# Substitutions in a nanobody against an HTH arsR-type domain-containing protein

The target is an HTH arsR-type domain-containing protein from the Bacteroidota/Chlorobiota group: MNSDKILFKLHAEVCNSMGHPIRLETVHLLKEAELSFSEIAELIGVGKSTLARHLSLMVSNGIIIQRKEGVNVYYKIASPKITTACALMREVLIERLKSNIDIIPNVD

The starting nanobody, numbered sequentially along its chain: EVQLVESGGGLVQPGGSLRLSCAASGSISSIGRRAWYRQAPGKGRELVAGISFFGRVNYADSVKGRFTISRDNAKNTLYLQMNSLRPEDTAVYYCAFTILNIRRAKVMQYWGQGTLVTVSS

Predicted structure:
């Protein structure tokens, strides 16, 4: 497998680590603050086992950074480039939706 | 800072419908989760339905297909449409907002006073 194929595979894995509503919500929360596991669970409203799987995937792919402090675990965004990339993808989506002037979903 | 006021509770016969409203006042961050909880006499408070910042919904199994959570962000109002009501739905219903307060750099949770729903023939 040549180096270009390996890089595309790794790049796809990083993109896939953000391709889920729960993980996108997590990125949005973490651009504002470093948050504990329980704070993220409460803000998103998912079970602990479900959240743990999503956060583990995001840590593995370098999207967020885990920090342990005593018995608590905290998370922060690994790079502001990640939030910029998510914002650009959201802008592309909004531009496509504007081709139809029907009601656009509220996506604060 | 944030005050939540529920309305729409009352007495209804089994099979009936009610629509609960939760009006929020004060300065509200848009980043967070809004939910309905209920507490029957002698029981703990349980989640009924929640809606995330992006509109993702979740329901307790006991209410799926009968209850619908929705929101009006322009009016800062949360709704719960309750159809096909059963006696076991009798409880005090509370709305709750769990919000990241960026100015205070902390997660804040706000509760309403509750509204009673009684399902009885």

All structures and outcomes here come from computer prediction rather than measurement.

## Design 1

Problem: Would S52->K/V107->A make the binder better in the predictions?

Solution: Probably not; it looks worse. The substitutions add a long, positive side chain to CDR2 and trim a hydrophobic one in CDR3. Neither this variant nor the starting nanobody can be placed reliably on the target, so contacts offer no explanation. The start remains the running best.

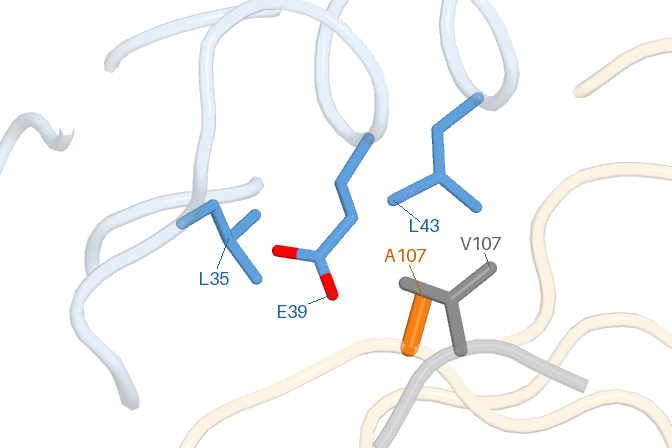
V107->A near target L35, E39 and L43, with the old side chain gray, the new one orange and target residues blue. These views use one predicted model apiece and draw its polar contacts as dashes; a bond that most other predictions lack is treated as absent in the text.

## Design 2

Problem: True or false: the I31->T/F53->A variant is predicted to outperform the running best in binding the target.

Solution: True, it would outperform it. A credible pose appears, with CDR1's T31 grazing target H28 and L29, while CDR2's A53 has no consistent partner. Shedding bulk may let the loops settle, though these sparse contacts explain little. Both substitutions carry forward.

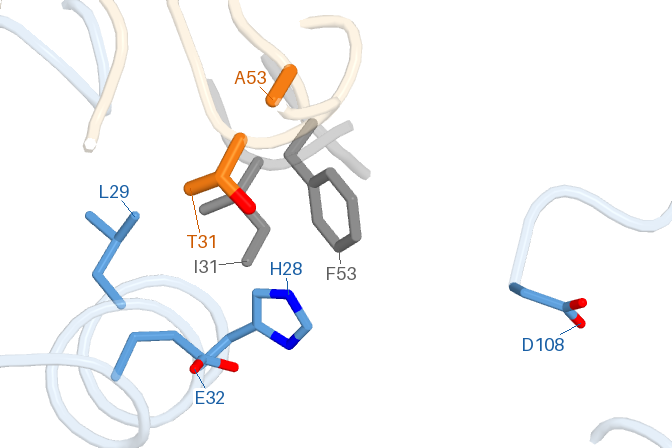
I31->T/F53->A with target H28, L29, E32 and D108.

## Design 3

Problem: Is R33->G/I102->L expected to increase the binder's affinity for the target?

Solution: No; a decrease is expected. In CDR1, R33 forms a salt bridge with target E42 and rests against L43, while CDR3's I102 touches target E32. The variant's placement is uncertain. Glycine removes the charge and loosens the backbone, a plausible cost, but the leucine could also contribute.

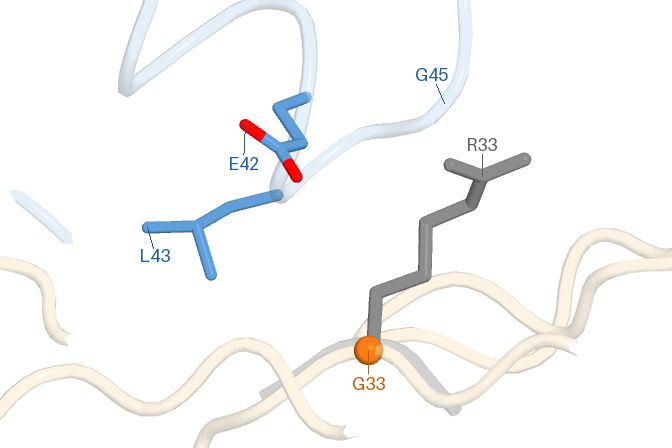
R33->G beside target E42, L43 and G45.

## Design 4

Problem: Does R56->H/L100->V compromise predicted binding relative to the running best?

Solution: Yes, severely. CDR2's R56 pairs with target E25, hydrogen-bonds to the I44 backbone and lies against V46. CDR3's L100 meets target E32. Both replacements are shorter, and histidine is mostly neutral, so they may fail to reach these partners. No dependable pose remains.

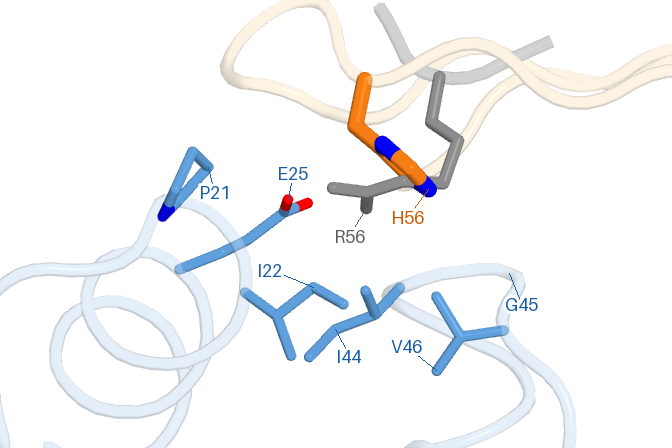
R56->H among target P21, I22, E25 and I44 to V46.

## Design 5

Problem: Would T31->N/L100->F make the modelled binder better?

Solution: Probably not; it looks far worse. A more polar amide replaces the threonine that brushes target H28 and L29, and a rigid ring replaces the leucine beside target E32. The model no longer settles on an arrangement, leaving it unclear which substitution fits poorly.

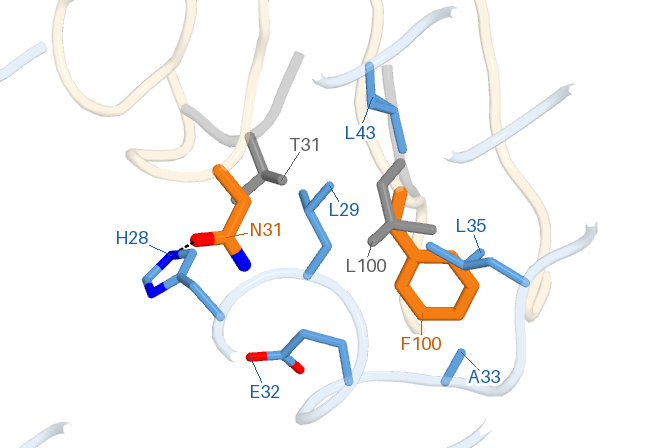
T31->N/L100->F with target H28, L29, E32, A33, L35 and L43.

## Design 6

Problem: True or false: in the model, R34->M/F54->M would outperform the running best in binding the target.

Solution: False, it would underperform badly, with no reliable docking. CDR2's F54 lies across target E25, H28 and L29, and flexible methionine may cover that helix less well. CDR1's R34 has no regular target contact, although it could support the nanobody's own loops.

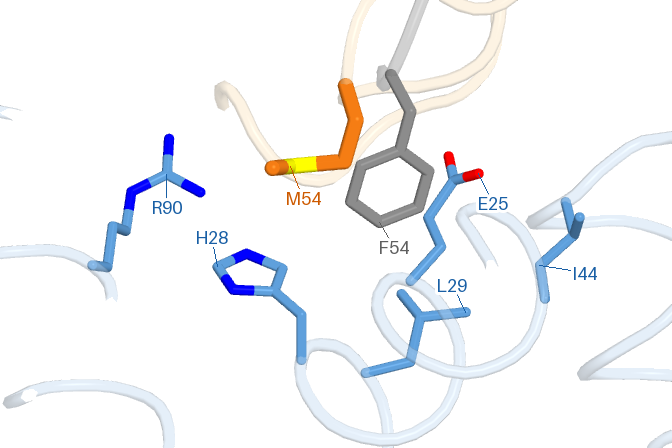
F54->M beside target E25, H28, L29, I44 and R90.

## Design 7

Problem: Is F54->Y/L100->D expected to increase affinity for the target?

Solution: No; a large decrease is expected, and the pose becomes indeterminate. Tyrosine adds a hydroxyl to the ring lying against target E25, H28 and L29. Aspartate brings negative charge to a position next to target E32. Repulsion is a reasonable suspect, but the hydroxyl may also be hard to accommodate.

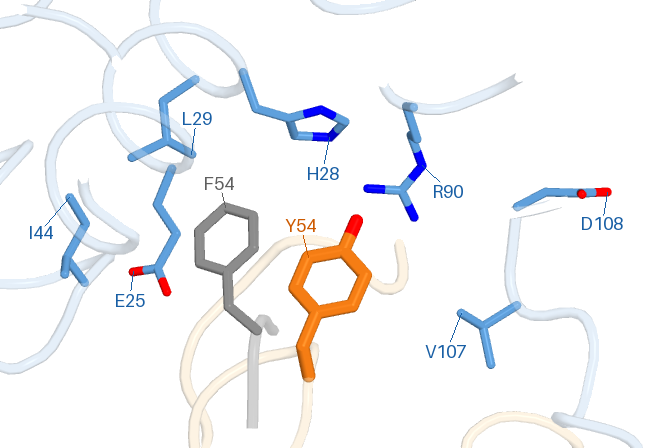
F54->Y overlaid on the earlier pose, near target E25, H28, L29, I44 and R90.

## Design 8

Problem: Does F54->L/R56->I compromise modelled binding relative to the running best?

Solution: Yes, it compromises it. CDR2 gives up both its ring against the target helix and its salt bridge to target E25. The two aliphatic replacements yield no trustworthy pose, perhaps because too many anchors go at once. Design 2 is still the running best.

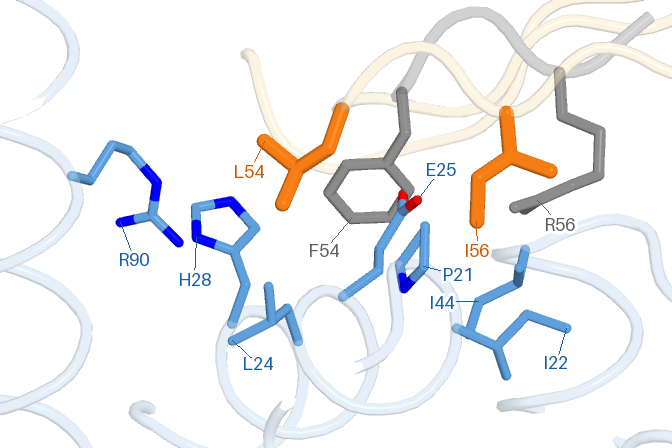
F54->L/R56->I with target P21, I22, L24, E25, H28, I44 and R90.

## Design 9

Problem: Would R56->I/L100->Y make the binder better, as predicted?

Solution: Probably, yes. The nanobody shifts on the target. I56 trades arginine's polar bonds for nonpolar contact with target P21 and I22. Y100 leaves leucine's partner, target E32, and spreads over A33, L35 and L43, a hydrophobic surface suited to a broad ring.

Target E25 now takes hydrogen bonds from binder S52 and the A53 backbone, which may compensate for the lost salt bridge. Binder F54 gains target L24 and loses L29. Since I56 also appears in design 8, its value seems to depend on its companions. Both substitutions enter the running best.

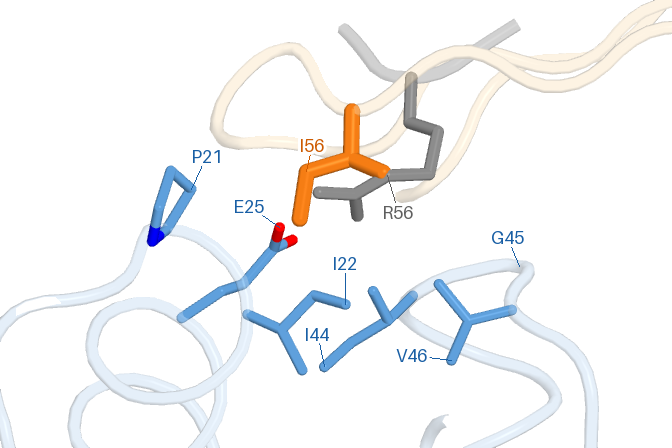
R56->I among target P21, I22, E25 and I44 to V46.

## Design 10

Problem: True or false: T31->H/S52->H is predicted to outperform the running best in binding the target.

Solution: False, it would underperform by a wide margin. Binder T31 sits against target H28, while S52 hydrogen-bonds to target E25 and touches I44. Two rings may crowd these close-fitting sites, and the variant finds no convincing placement.

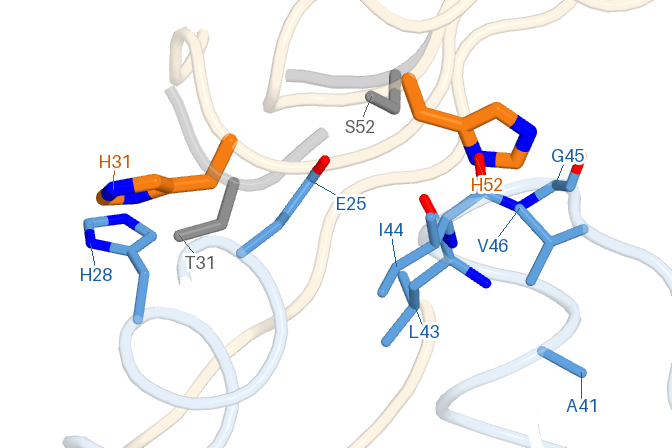
T31->H/S52->H overlaid on the earlier pose, near target E25, H28, L43 and I44.

## Design 11

Problem: Is F54->R/N58->T expected to increase affinity for the target?

Solution: No; a steep decrease is expected. Binder F54 covers target L24, E25 and H28, and its backbone bonds to E25, whereas CDR2's N58 only skims target G45. The variant's pose is unresolved. Despite the nearby glutamate, position 54 may need compact nonpolar surface more than positive charge.

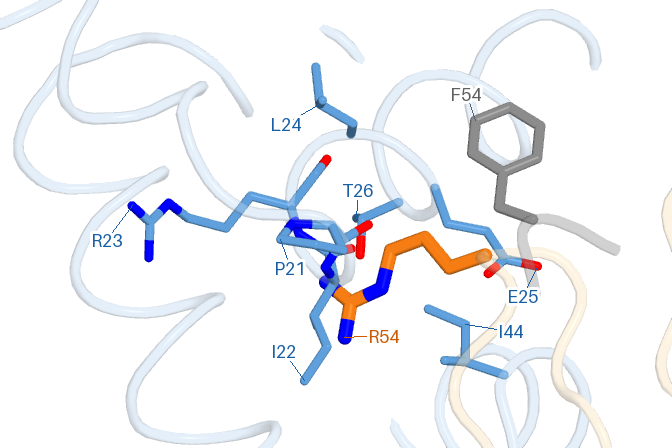
F54->R overlaid on the earlier pose, near target P21 to T26 and I44.

## Design 12

Problem: Does F54->L/V107->L compromise predicted binding relative to the running best?

Solution: No, it's an improvement. L54 loses target L24 but keeps the backbone hydrogen bond to E25 and the contacts with E25 and H28. The longer L107 adds target E42 to valine's partners, E39 and L43, plausibly filling space along that helix.

Elsewhere, binder S30 gains a backbone hydrogen bond to target H28, Y100 reaches target E39, and I102 leaves target E32. Leucine at 54 is thus workable here, although its share of the gain is unknown. This becomes the running best.

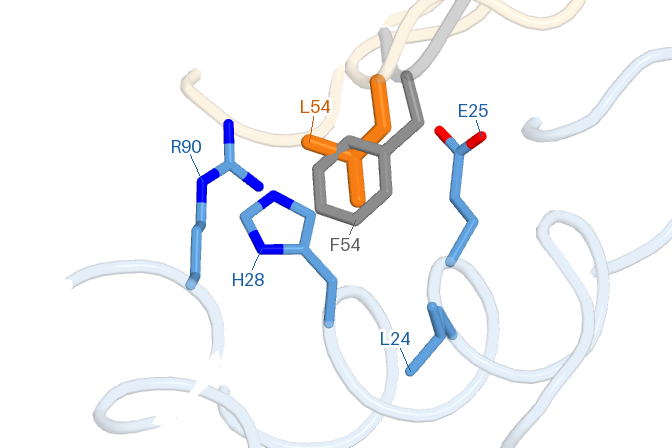
F54->L beside target L24, E25, H28 and R90.

## Design 13

Problem: Would S30->D/Q109->T make the modelled binder better?

Solution: Probably not; it looks unchanged. In CDR1, D30 keeps the backbone bond to target H28 and exchanges serine's hydrogen bond to E32 for a salt bridge with target K31, perhaps an even trade. In CDR3, T109 loses glutamine's faint contact with target E42. Neither substitution is kept.

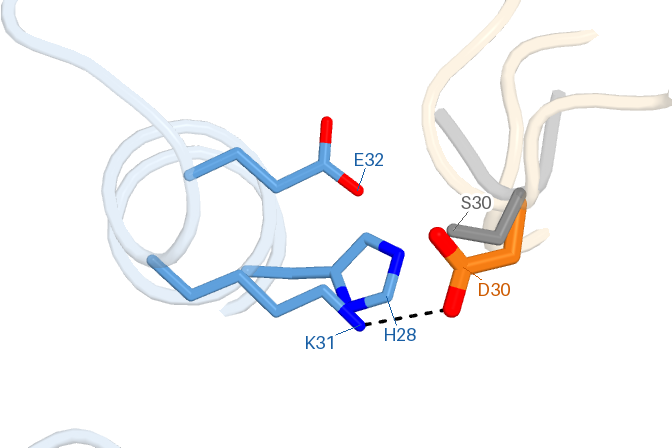
S30->D beside target H28, K31 and E32.

## Design 14

Problem: True or false: in the model, S30->D/N58->Q would outperform the running best in binding the target.

Solution: False, the two would roughly tie. D30 again pairs with target K31 in place of the E32 bond, and the longer Q58 meets target G45 more fully. Two ties suggest that position 30 accepts either polar partner. Design 12 stays.

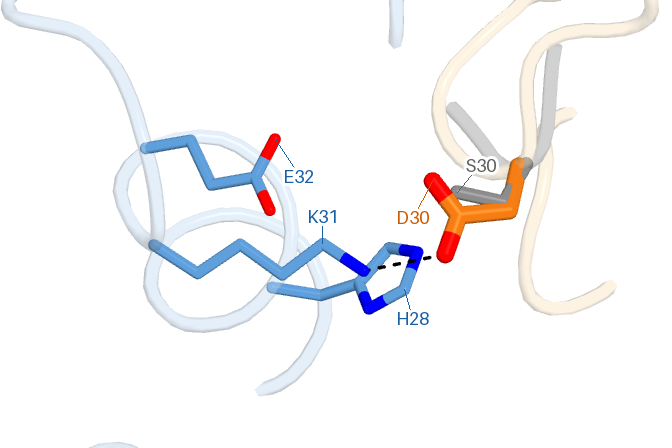
S30->D with target H28, K31 and E32.

## Design 15

Problem: Is I56->T/N58->D expected to increase affinity for the target?

Solution: No; a large decrease is expected. T56 hydrogen-bonds to target E25 and retains I44, but gives up P21 and I22. D58 rests on target G45. Binder T31 also loses target H28, and A53 its backbone bond to E25. The new hydrogen bond seems poor compensation for the lost packing, and aspartate may be unwelcome near this acidic surface.

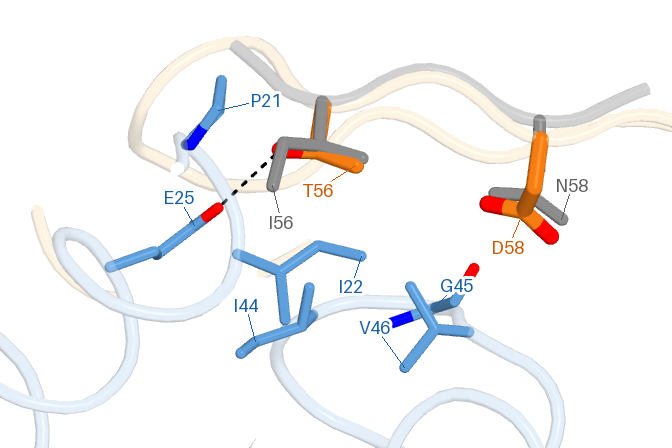
I56->T/N58->D among target P21, I22, E25 and I44 to V46.

## Design 16

Problem: Does R33->W/Y100->I compromise predicted binding relative to the running best?

Solution: Yes, heavily, leaving no well-defined pose. Binder R33 now lies along target L43 and G45, where tryptophan may be too wide. Isoleucine probably cannot span target A33, L35 and E39 as Y100 does. Either could account for the loss.

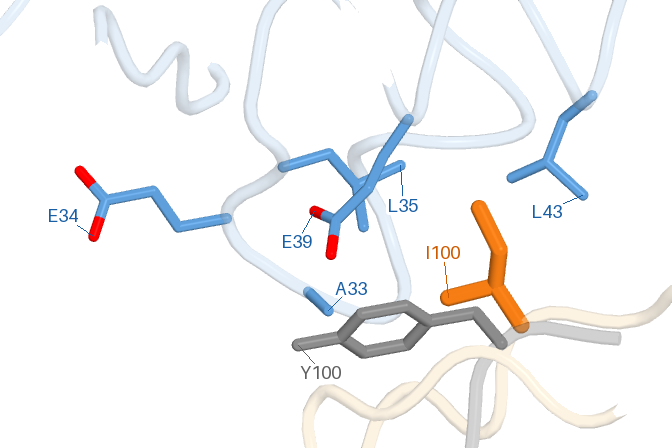
Y100->I overlaid on the earlier pose, near target A33 to L35, E39 and L43.

## Design 17

Problem: Would T31->S/Y100->R make the binder better in the predictions?

Solution: Probably not; it looks worse. Lacking threonine's methyl group, S31 only brushes target H28, L29 and L43. R100 keeps target L35 and E39 and forms a salt bridge with the latter, but loses A33. The added charge pair apparently does not make up for thinner packing at the two sites.

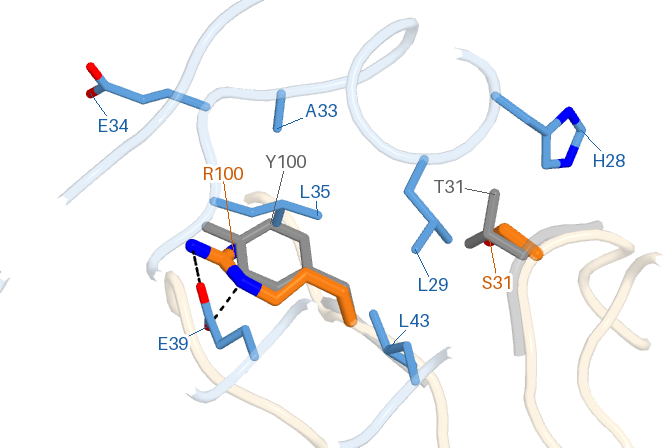
T31->S/Y100->R with target H28, L29, A33 to L35, E39 and L43.

## What the predictions favor

The best overall is design 12, carrying I31->T/F53->A/F54->L/R56->I/L100->Y/V107->L. It is predicted to bind far better than the start, with moderate confidence in its interface.

Its sequence: EVQLVESGGGLVQPGGSLRLSCAASGSISSTGRRAWYRQAPGKGRELVAGISALGIVNYADSVKGRFTISRDNAKNTLYLQMNSLRPEDTAVYYCAFTIYNIRRAKLMQYWGQGTLVTVSS

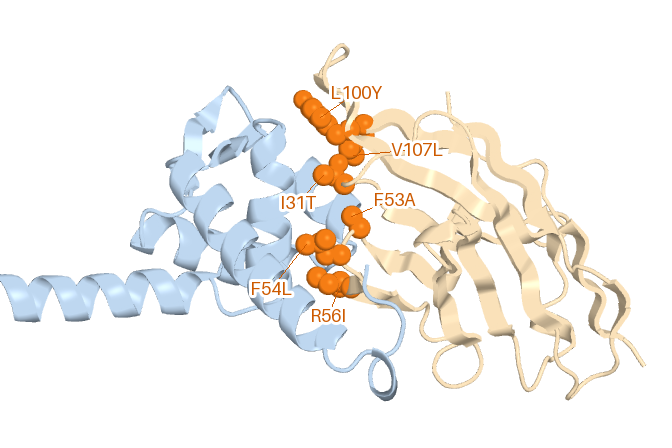
The final complex, with the target pale blue, the binder pale orange and side chains that differ from the start as orange spheres.

Because substitutions come in pairs, individual preferences remain inferences. In CDR1, the predictions favor serine or aspartate at 30, with its backbone bonded to target H28, threonine at 31 against target H28 and L29, and arginine at 33 along target L43 and G45.

In CDR2, they favor small residues at 52 and 53, with S52 and the backbones of 53 and 54 hydrogen-bonding to target E25. Position 54 suits leucine or phenylalanine, depending on context, and 56 suits isoleucine against target P21, I22 and I44.

In CDR3, they favor tyrosine at 100 over target A33, L35 and E39, and leucine at 107 against target E39, E42 and L43.

The predictions discourage bulky residues at 31 and 52, glycine or tryptophan at 33, polar or charged replacements for L54 and I56, and giving up Y100. Although the target surface is rich in glutamate, the modelled interface relies on close packing and hydrogen bonds, and no design that adds a salt bridge improves on it.